Designing a minibinder for a putative phage metallopeptidase domain

A phenylalanine on one of the target's helices offers its ring to several binder side chains, beside a stretch of strand and loop. The target is a putative phage metallopeptidase domain-containing protein from Thermoprotei, possibly just one domain of it, and the binder has 73 residues.

Target sequence: MRENIVSRIRYEPARDVESLARDIVSKLGMNWIRLDNVGFIRSYGSRSSAVARIYGLPRVFQSAFGLEPLYVIEVISEKYDSLQFERKVEVLIHELLHIPSNFSGGLRPHGRIVNGARVKKLARIYFMKKGS

Starting binder: ESFLSDEQFSPARLEKIREVLKNYPGGEELIQKLESVAAKLGSVSPEEKAKLLREAHDAIAMFVAANFAKQFQ

Here is the predicted structure of the unmutated complex.
């Protein structure tokens, strides 16, 4: 396990989160999200109060790797893993909404598009489609 | 799938990657992983290649999370 300078936070791939995000994107028609360019990670030992976080890969890395824009969604195990499934869906919808429609590598701020009311509306739609 | 292909593992690409990574904690470990993948890509089945590319994908994602947890841009 690799330690980093931020402390002894451990990271691992989050296959369950990736699978859920793919289902969300499919059922909600979030076609601008190129999921092959989104990484999904779980952290252990984070002291953040956040449940999940999203990052865009800095431009210098995109250039060095020769990559199109890339995003990483991290779930913080201590806050995320014990959530009810419905809350997990809401958390992921929120992070996915930060990805702008042009998939630019930047992040859409909180506001008209990224907000609690919209997250809950989209979650309701997701569950209607999942339940059918 | 993976956002990586053979293009990320050419010697010229890996050198550019190394120049950026040397400035970050955990960067040397990541470049060693990428170099290990590069050494194997030309001699493995398509299934094994996909697995190797996925391992590299995950290593990059973990590196990003570890280094940019305090930045939300």
């Amino acid at each position: 396990m690799r330690e980093n300078i931020v402390s002894r936070i451990r990271y691992e791939p989050a296959r369950d989160v990736e699978s859920l995000a793919r289902d969300i994107v499919s059922k909600l028609g979030m076609n601008w999200i190129r999921l092959d360019n989104v990484g999904f990670i779980r952290s252990y030992g984070s002291r953040s109060s956040a449940v999940a976080r999203i990052y865009g890969l800095p431009r210098v890395f995109q250039s060095a790797f020769g990559l199109e824009p890339l995003y990483v969604i991290e779930v913080i195990s201590e806050k995320y893993d014990s959530l009810q499934f419905e809350r997990k869906v809401e958390v992921l919808i929120h992070e996915l909404l930060h990805i702008p429609s042009n998939f630019s590598g930047g992040l859409r701020p909180h506001g008209r598009i990224v907000n609690g009311a919209r997250v809950k509306k989209l979650a309701r739609i997701y569950f209607m489609k999942k339940g059918s | 799938e993976s956002f990586l292909s053979d293009e990320q593992f050419s010697p010229a690409r890996l050198e550019k990657i190394r120049e950026v990574l040397k400035n970050y904690p955990g960067g040397e470990e990541l470049i060693q992983k990428l170099e290990s993948v590069a050494a194997k890509l030309g001699s493995v089945s398509p299934e094994e290649k996909a697995k190797l590319l996925r391992e590299a994908h995950d290593a990059i994602a973990m590196f990003v999370a570890a280094n940019f947890a305090k930045q939300f841009q």

Nothing here is measured in a lab: structures and outcomes alike are computed. Every swap is in the binder, and each design is made from and compared with the best design so far, initially the starting binder.

Design 1. Is P25→A/A69→Q worth making? Prediction: Not for binding, as no change is expected. Loop position 25 has no steady contact with the target either way. On helix 3, A69 only grazes target R53 and Y55, while the longer glutamine lies against R53 and hydrogen-bonds to it and to target Y11. These added bonds bring no evident gain, and the starting binder stays.

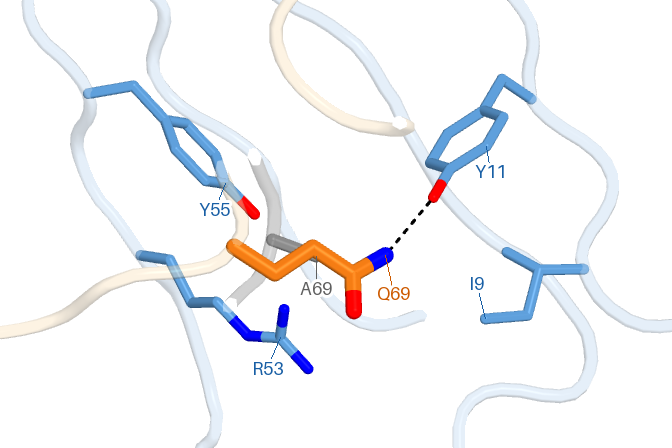
A69→Q near target Y11, R53 and Y55, with the old side chain gray, the new one orange and target residues blue. Throughout, dashed lines are the polar contacts of just the one model drawn; the text follows the consensus of the predictions, so the two can differ.

Design 2. Is V20→P/Q73→R affinity-enhancing, affinity-reducing or affinity-neutral? Prediction: Affinity-reducing, with no reliable bound arrangement. V20, on helix 1, rests against target V60, F61 and A64, whereas the terminal Q73 just brushes target L107. Proline lacks the backbone NH a helix needs and may distort this hydrophobic contact, though the two swaps are not tested separately.

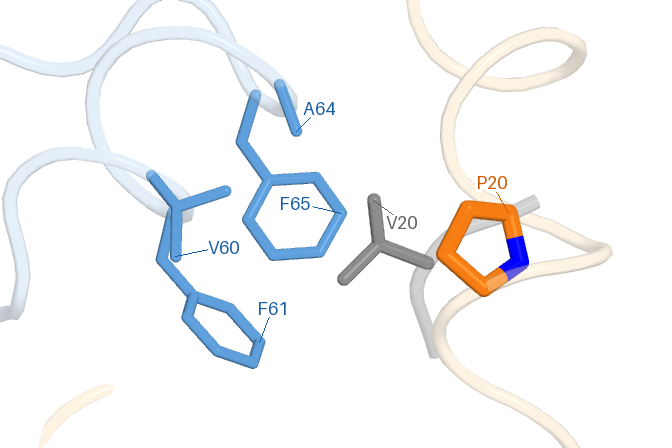
V20→P beside target V60, F61, A64 and F65.

Design 3. Does R13→F/A66→K reduce binding to the target? Prediction: Yes, and the binder can no longer be placed with confidence. R13, on helix 1, hydrogen-bonds to the backbone of target S63 and A64 and leans on F65. A phenylalanine side chain cannot make those bonds. On helix 3, lysine brings length and charge where the small A66 meets target Y11. Either change could be responsible.

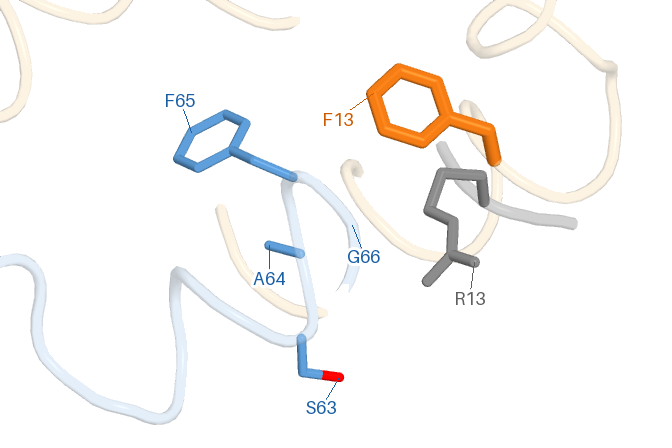
R13→F beside target S63, A64, F65 and G66.

Design 4. Does D58→Q/A69→W raise, lower or preserve binding? Prediction: It lowers binding and leaves the complex uncertain. D58, on helix 3, touches target P13 and forms a salt bridge with target R15, which neutral glutamine cannot reproduce. Tryptophan may also be too bulky beside target R53 and Y55, so the loss cannot be assigned to charge alone.

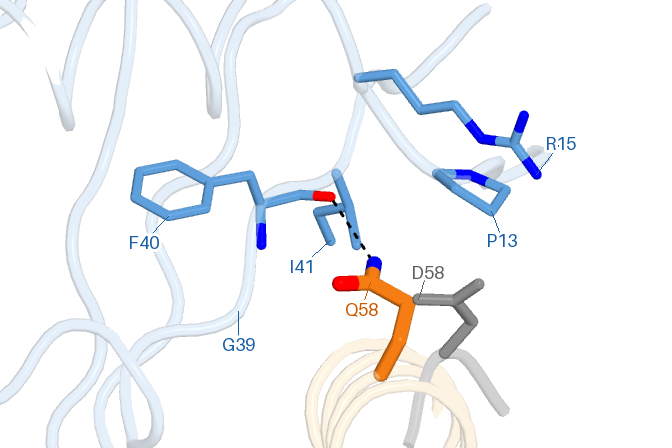
D58→Q near target P13, R15 and I41.

Design 5. Does binding survive L21→E/E29→A intact? Prediction: No, it weakens, and no dependable binding mode emerges. L21, on helix 1, sits against the ring of target F61, while E29, on helix 2, hardly reaches target R2. The likelier cause is the glutamate at 21, since a carboxylate is costly to bury against a hydrophobic surface.

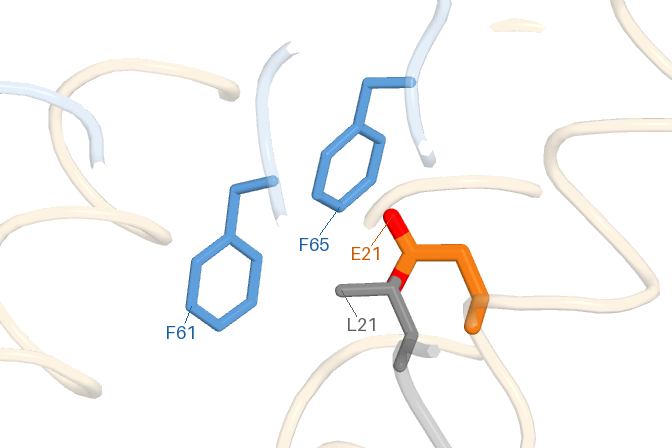
L21→E next to target F61 and F65.

Design 6. What does F3→H/L30→Q mean for target engagement? Prediction: Probably weaker engagement, with the binder's placement in doubt. F3, in the opening loop, lies against target N37, L67 and L70 and shares a backbone hydrogen bond with D36. L30, on helix 2, only skims target R2. Both replacements are more polar, and glutamine might unsettle the binder's own core, but the contacts do not identify the cause.

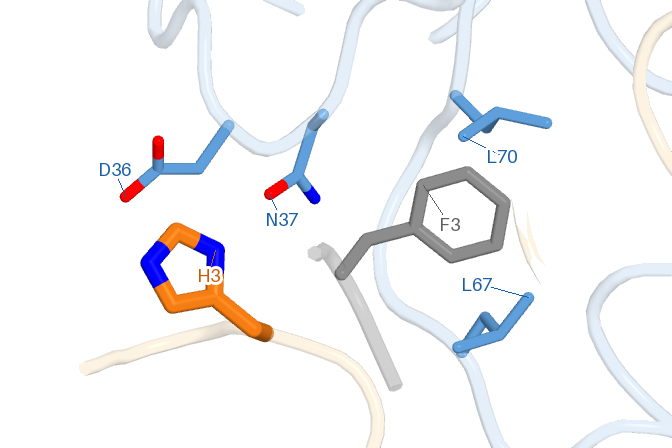
F3→H, laid onto the earlier design's pose, near target D36, N37, L67 and L70.

Design 7. Would A61→S be worthwhile? Prediction: Probably, yes, as a large gain in binding is expected. On helix 3, alanine touches target V72, and serine reaches I41 as well. Elsewhere, binder L4 settles against target L67 and binder H57 hydrogen-bonds to the backbone of target D36. Binder F3 loses its backbone bond to D36, and binder R54 no longer rests against target R15.

The gain belongs to this lone swap. A slightly larger side chain may seat the helix better on the target's strands, although no hydrogen bond from the hydroxyl to the target appears to explain so large an effect. This becomes the best design so far, and S61 is carried forward.

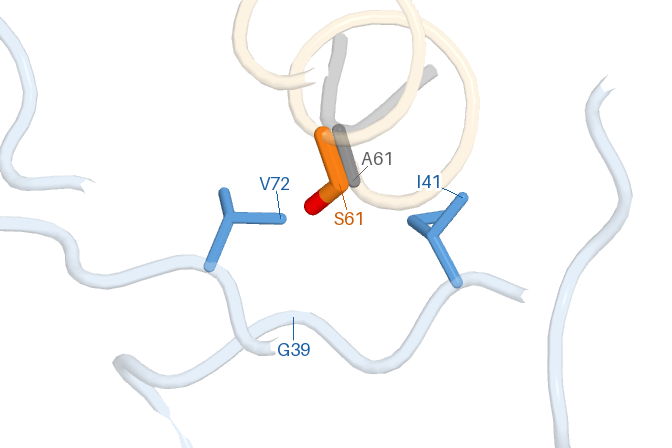
A61→S facing target G39, I41 and V72.

Design 8. How should F3→W/Y24→S be classed for affinity? Prediction: Affinity-reducing. Tryptophan keeps F3's contacts with target N37, L67 and L70, and also touches D36 and hydrogen-bonds to its backbone. In the loop after helix 1, however, serine scarcely reaches target F61, which Y24 rests against. Binder A65 gains target I41, but the contacts that arrived with S61 disappear. Uncovering F61 may be costly, or the larger ring at 3 may displace its neighbours.

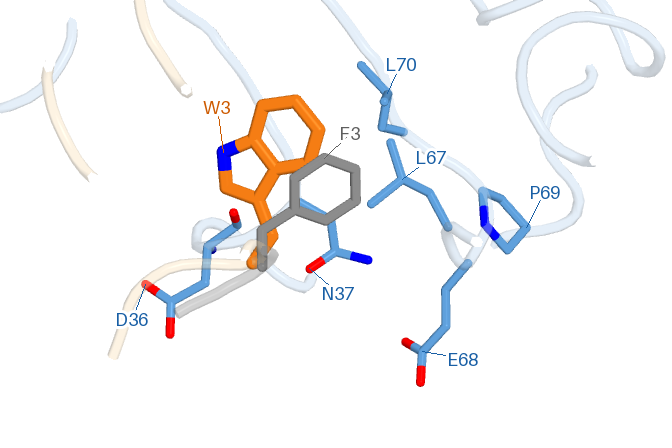
F3→W near target D36, N37, L67 and L70.

Design 9. Does R13→Y/F72→H weaken binding? Prediction: Yes, by a wide margin. Tyrosine still leans on target F65, but trades arginine's bonds to the S63 and A64 backbone for a bond to the F65 backbone. In the binder's tail, F72 touches target H98 and H110, while histidine touches I54, H98 and L107. The contacts gained with S61 vanish again. Arginine seems well suited to the exposed carbonyls at the end of the target's helix, though the tail swap may contribute to the loss.

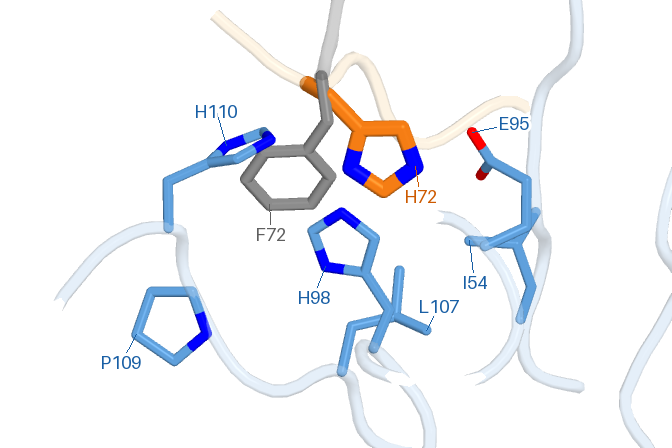
F72→H among target I54, H98, L107 and H110.

Design 10. Consider A69→M: does it raise, lower or preserve binding? Prediction: It preserves binding. Alanine grazes target R53 and Y55. Methionine extends toward I9, Y11, S46 and E74 too, but touches them all only lightly, and binder R54 returns to rest against target R15. As with glutamine, a flexible side chain seems to fit here without adding much. The swap is not kept.

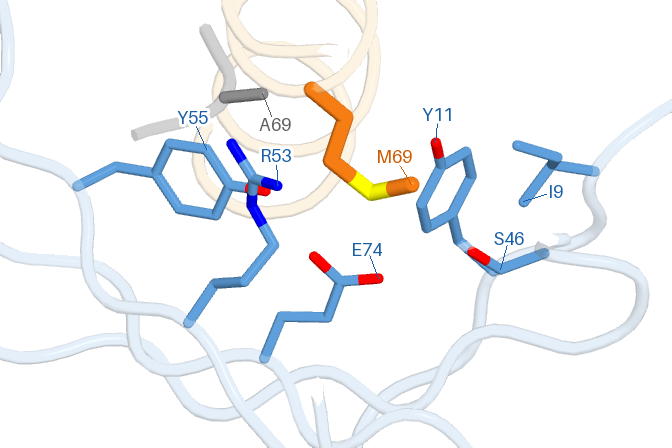
A69→M near target I9, Y11, R53 and Y55.

Design 11. Does binding come through I31→M/L41→I intact? Prediction: Yes, it stays about the same. Both positions are on helix 2, and neither holds a steady target contact before or after. The swaps keep their hydrophobic character, which probably preserves the fold. Binder H57 loses its bond to the target D36 backbone at no apparent cost, and the best design so far stands.

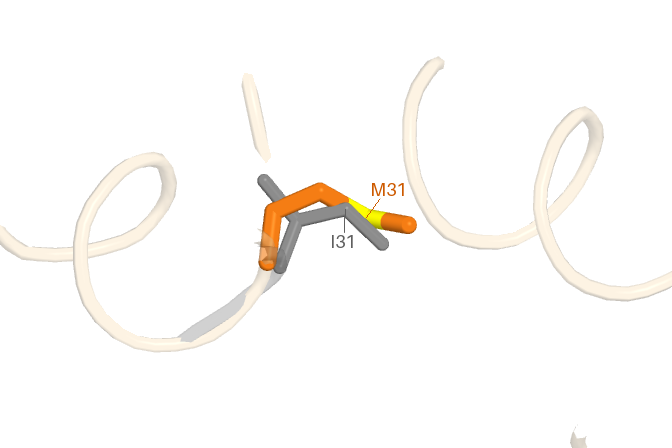
I31→M, with no target residue close enough to be drawn.

Design 12. What follows from F3→L/R13→E for target engagement? Prediction: Probably much weaker engagement, with no trustworthy model of the complex. Leucine is a smaller hydrophobic substitute for the ring that meets target N37, L67 and L70. Glutamate reverses the charge at 13 and cannot donate hydrogen bonds to the carbonyls of target S63 and A64. Every replacement of R13 accompanies a predicted loss, which implicates it, although it is never swapped alone.

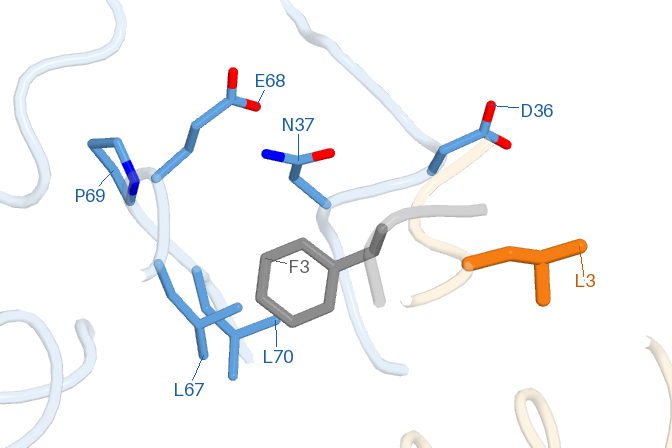
F3→L, laid onto the earlier design's pose, near target N37, L67 and L70.

Design 13. Is E1→K/F3→S worth trying? Prediction: Probably, yes, with a gain in binding expected. E1 just brushes target D36, and lysine finds no steady partner. Serine gives up F3's packing against target N37, L67 and L70, only skimming D36, N37 and L67. Meanwhile, binder H57 moves its hydrogen bond from the backbone of target D36 to that of V38 and settles on G39, and binder M62 reaches target P13.

The ring at 3 is therefore dispensable in this design. Removing it may give helix 3 room to settle, or removing a negative charge near target D36 may help. Both swaps are carried forward.

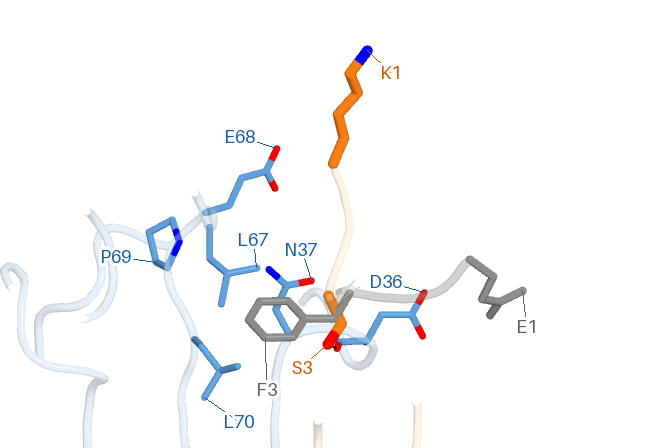
E1→K/F3→S near target D36, N37, L67 and L70.

Design 14. Does H57→F/F72→N count as affinity-enhancing, affinity-reducing or affinity-neutral? Prediction: Affinity-enhancing. On helix 3, phenylalanine gives up histidine's bond to the target V38 backbone but spreads across N37, V38, G39 and L70. Glycine has no side chain, leaving room for a flat ring, and F57 covers some of the surface that F3 once occupied. F72 by now only grazes target R53, and asparagine makes no steady contact. The new packing is the likelier source of the gain, though it is not isolated. Both swaps are kept.

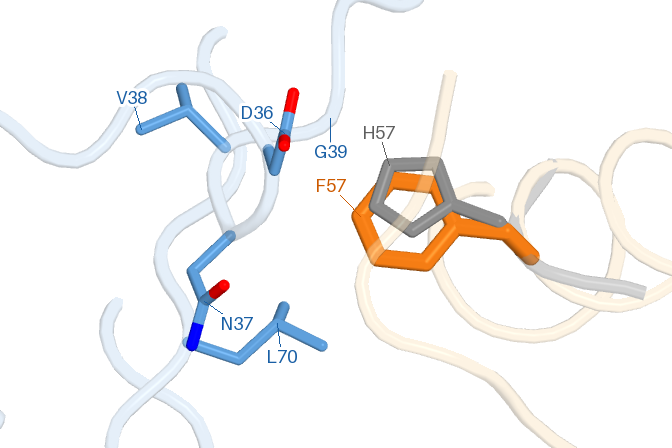
H57→F against target N37, V38, G39 and L70.

Design 15. Does R54→P/A69→I reduce binding? Prediction: Yes, sharply. R54, on helix 3, forms a salt bridge with target E18 and lies against target R15 despite their like charges. Proline holds no steady contact and may also disturb the helix. Isoleucine rests on target R53, which A69 only brushes. Earlier results at 69 cast suspicion on the proline, but a branched side chain may fit less easily than glutamine or methionine.

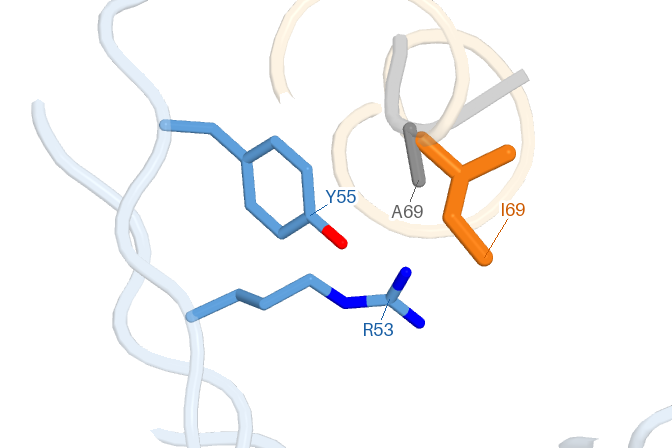
A69→I beside target R53 and Y55.

Design 16. Is binding raised, lowered or preserved by I60→K/F63→E? Prediction: It is greatly lowered, and no credible bound arrangement remains. On helix 3, I60 rests against target F65, and F63 against target F61. Both swaps put charge against aromatic rings and probably break up the hydrophobic centre of the interface, though their separate shares are unknown.

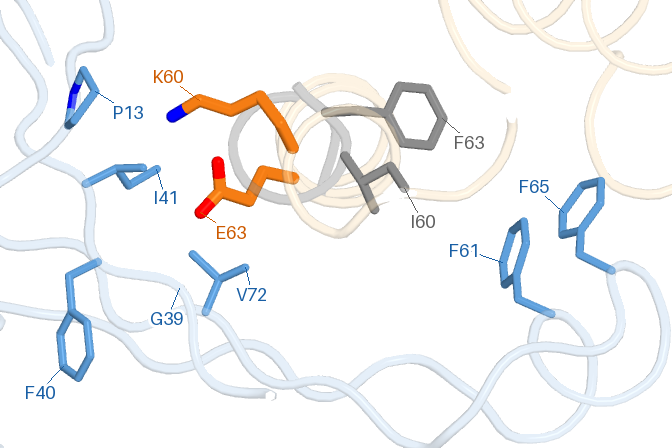
I60→K/F63→E near target F61, F65 and V72.

The best design overall is design 14, carrying E1→K/F3→S/H57→F/A61→S/F72→N. It is predicted to bind far better than the starting binder, and its interface is modelled with confidence.

Final binder: KSSLSDEQFSPARLEKIREVLKNYPGGEELIQKLESVAAKLGSVSPEEKAKLLREAFDAISMFVAANFAKQNQ

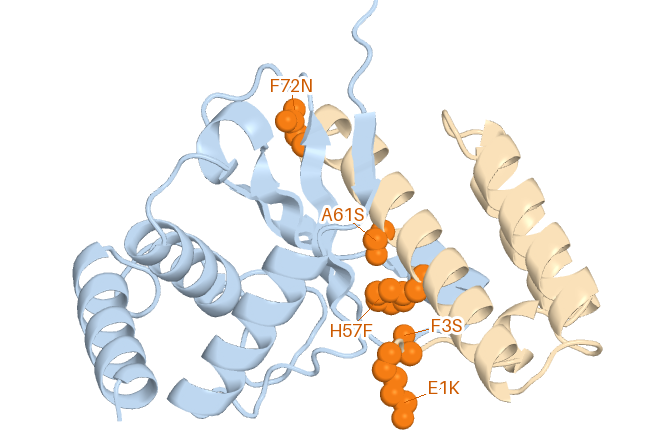
The whole final complex, with the target pale blue, the binder pale orange and the side chains that differ from the start as orange spheres.

For this target, the predictions favor hydrophobic cover for its two phenylalanines: binder V20, L21, Y24, F63 and F68 around target F61, and binder I17 and I60 against target F65. Along the target's strands, they favor a small serine at binder 61 against I41 and V72, the only gain traced to a single swap. They also favor phenylalanine at 57 over target G39 and L70, in a design with serine at 3. Binder M62, V64, A65 and A66 complete this face, though none is tested alone.

Around that centre, the predictions favor keeping the polar partners: binder R13 and Q8 for the target's backbone from S63 to G66, binder D58 for target R15, and binder R54 for target E18. Extra reach at binder 69 brings no predicted benefit. The changes to avoid, all inferred from paired swaps, are charges against the aromatic patch, prolines in the contacting helices and replacement of R13.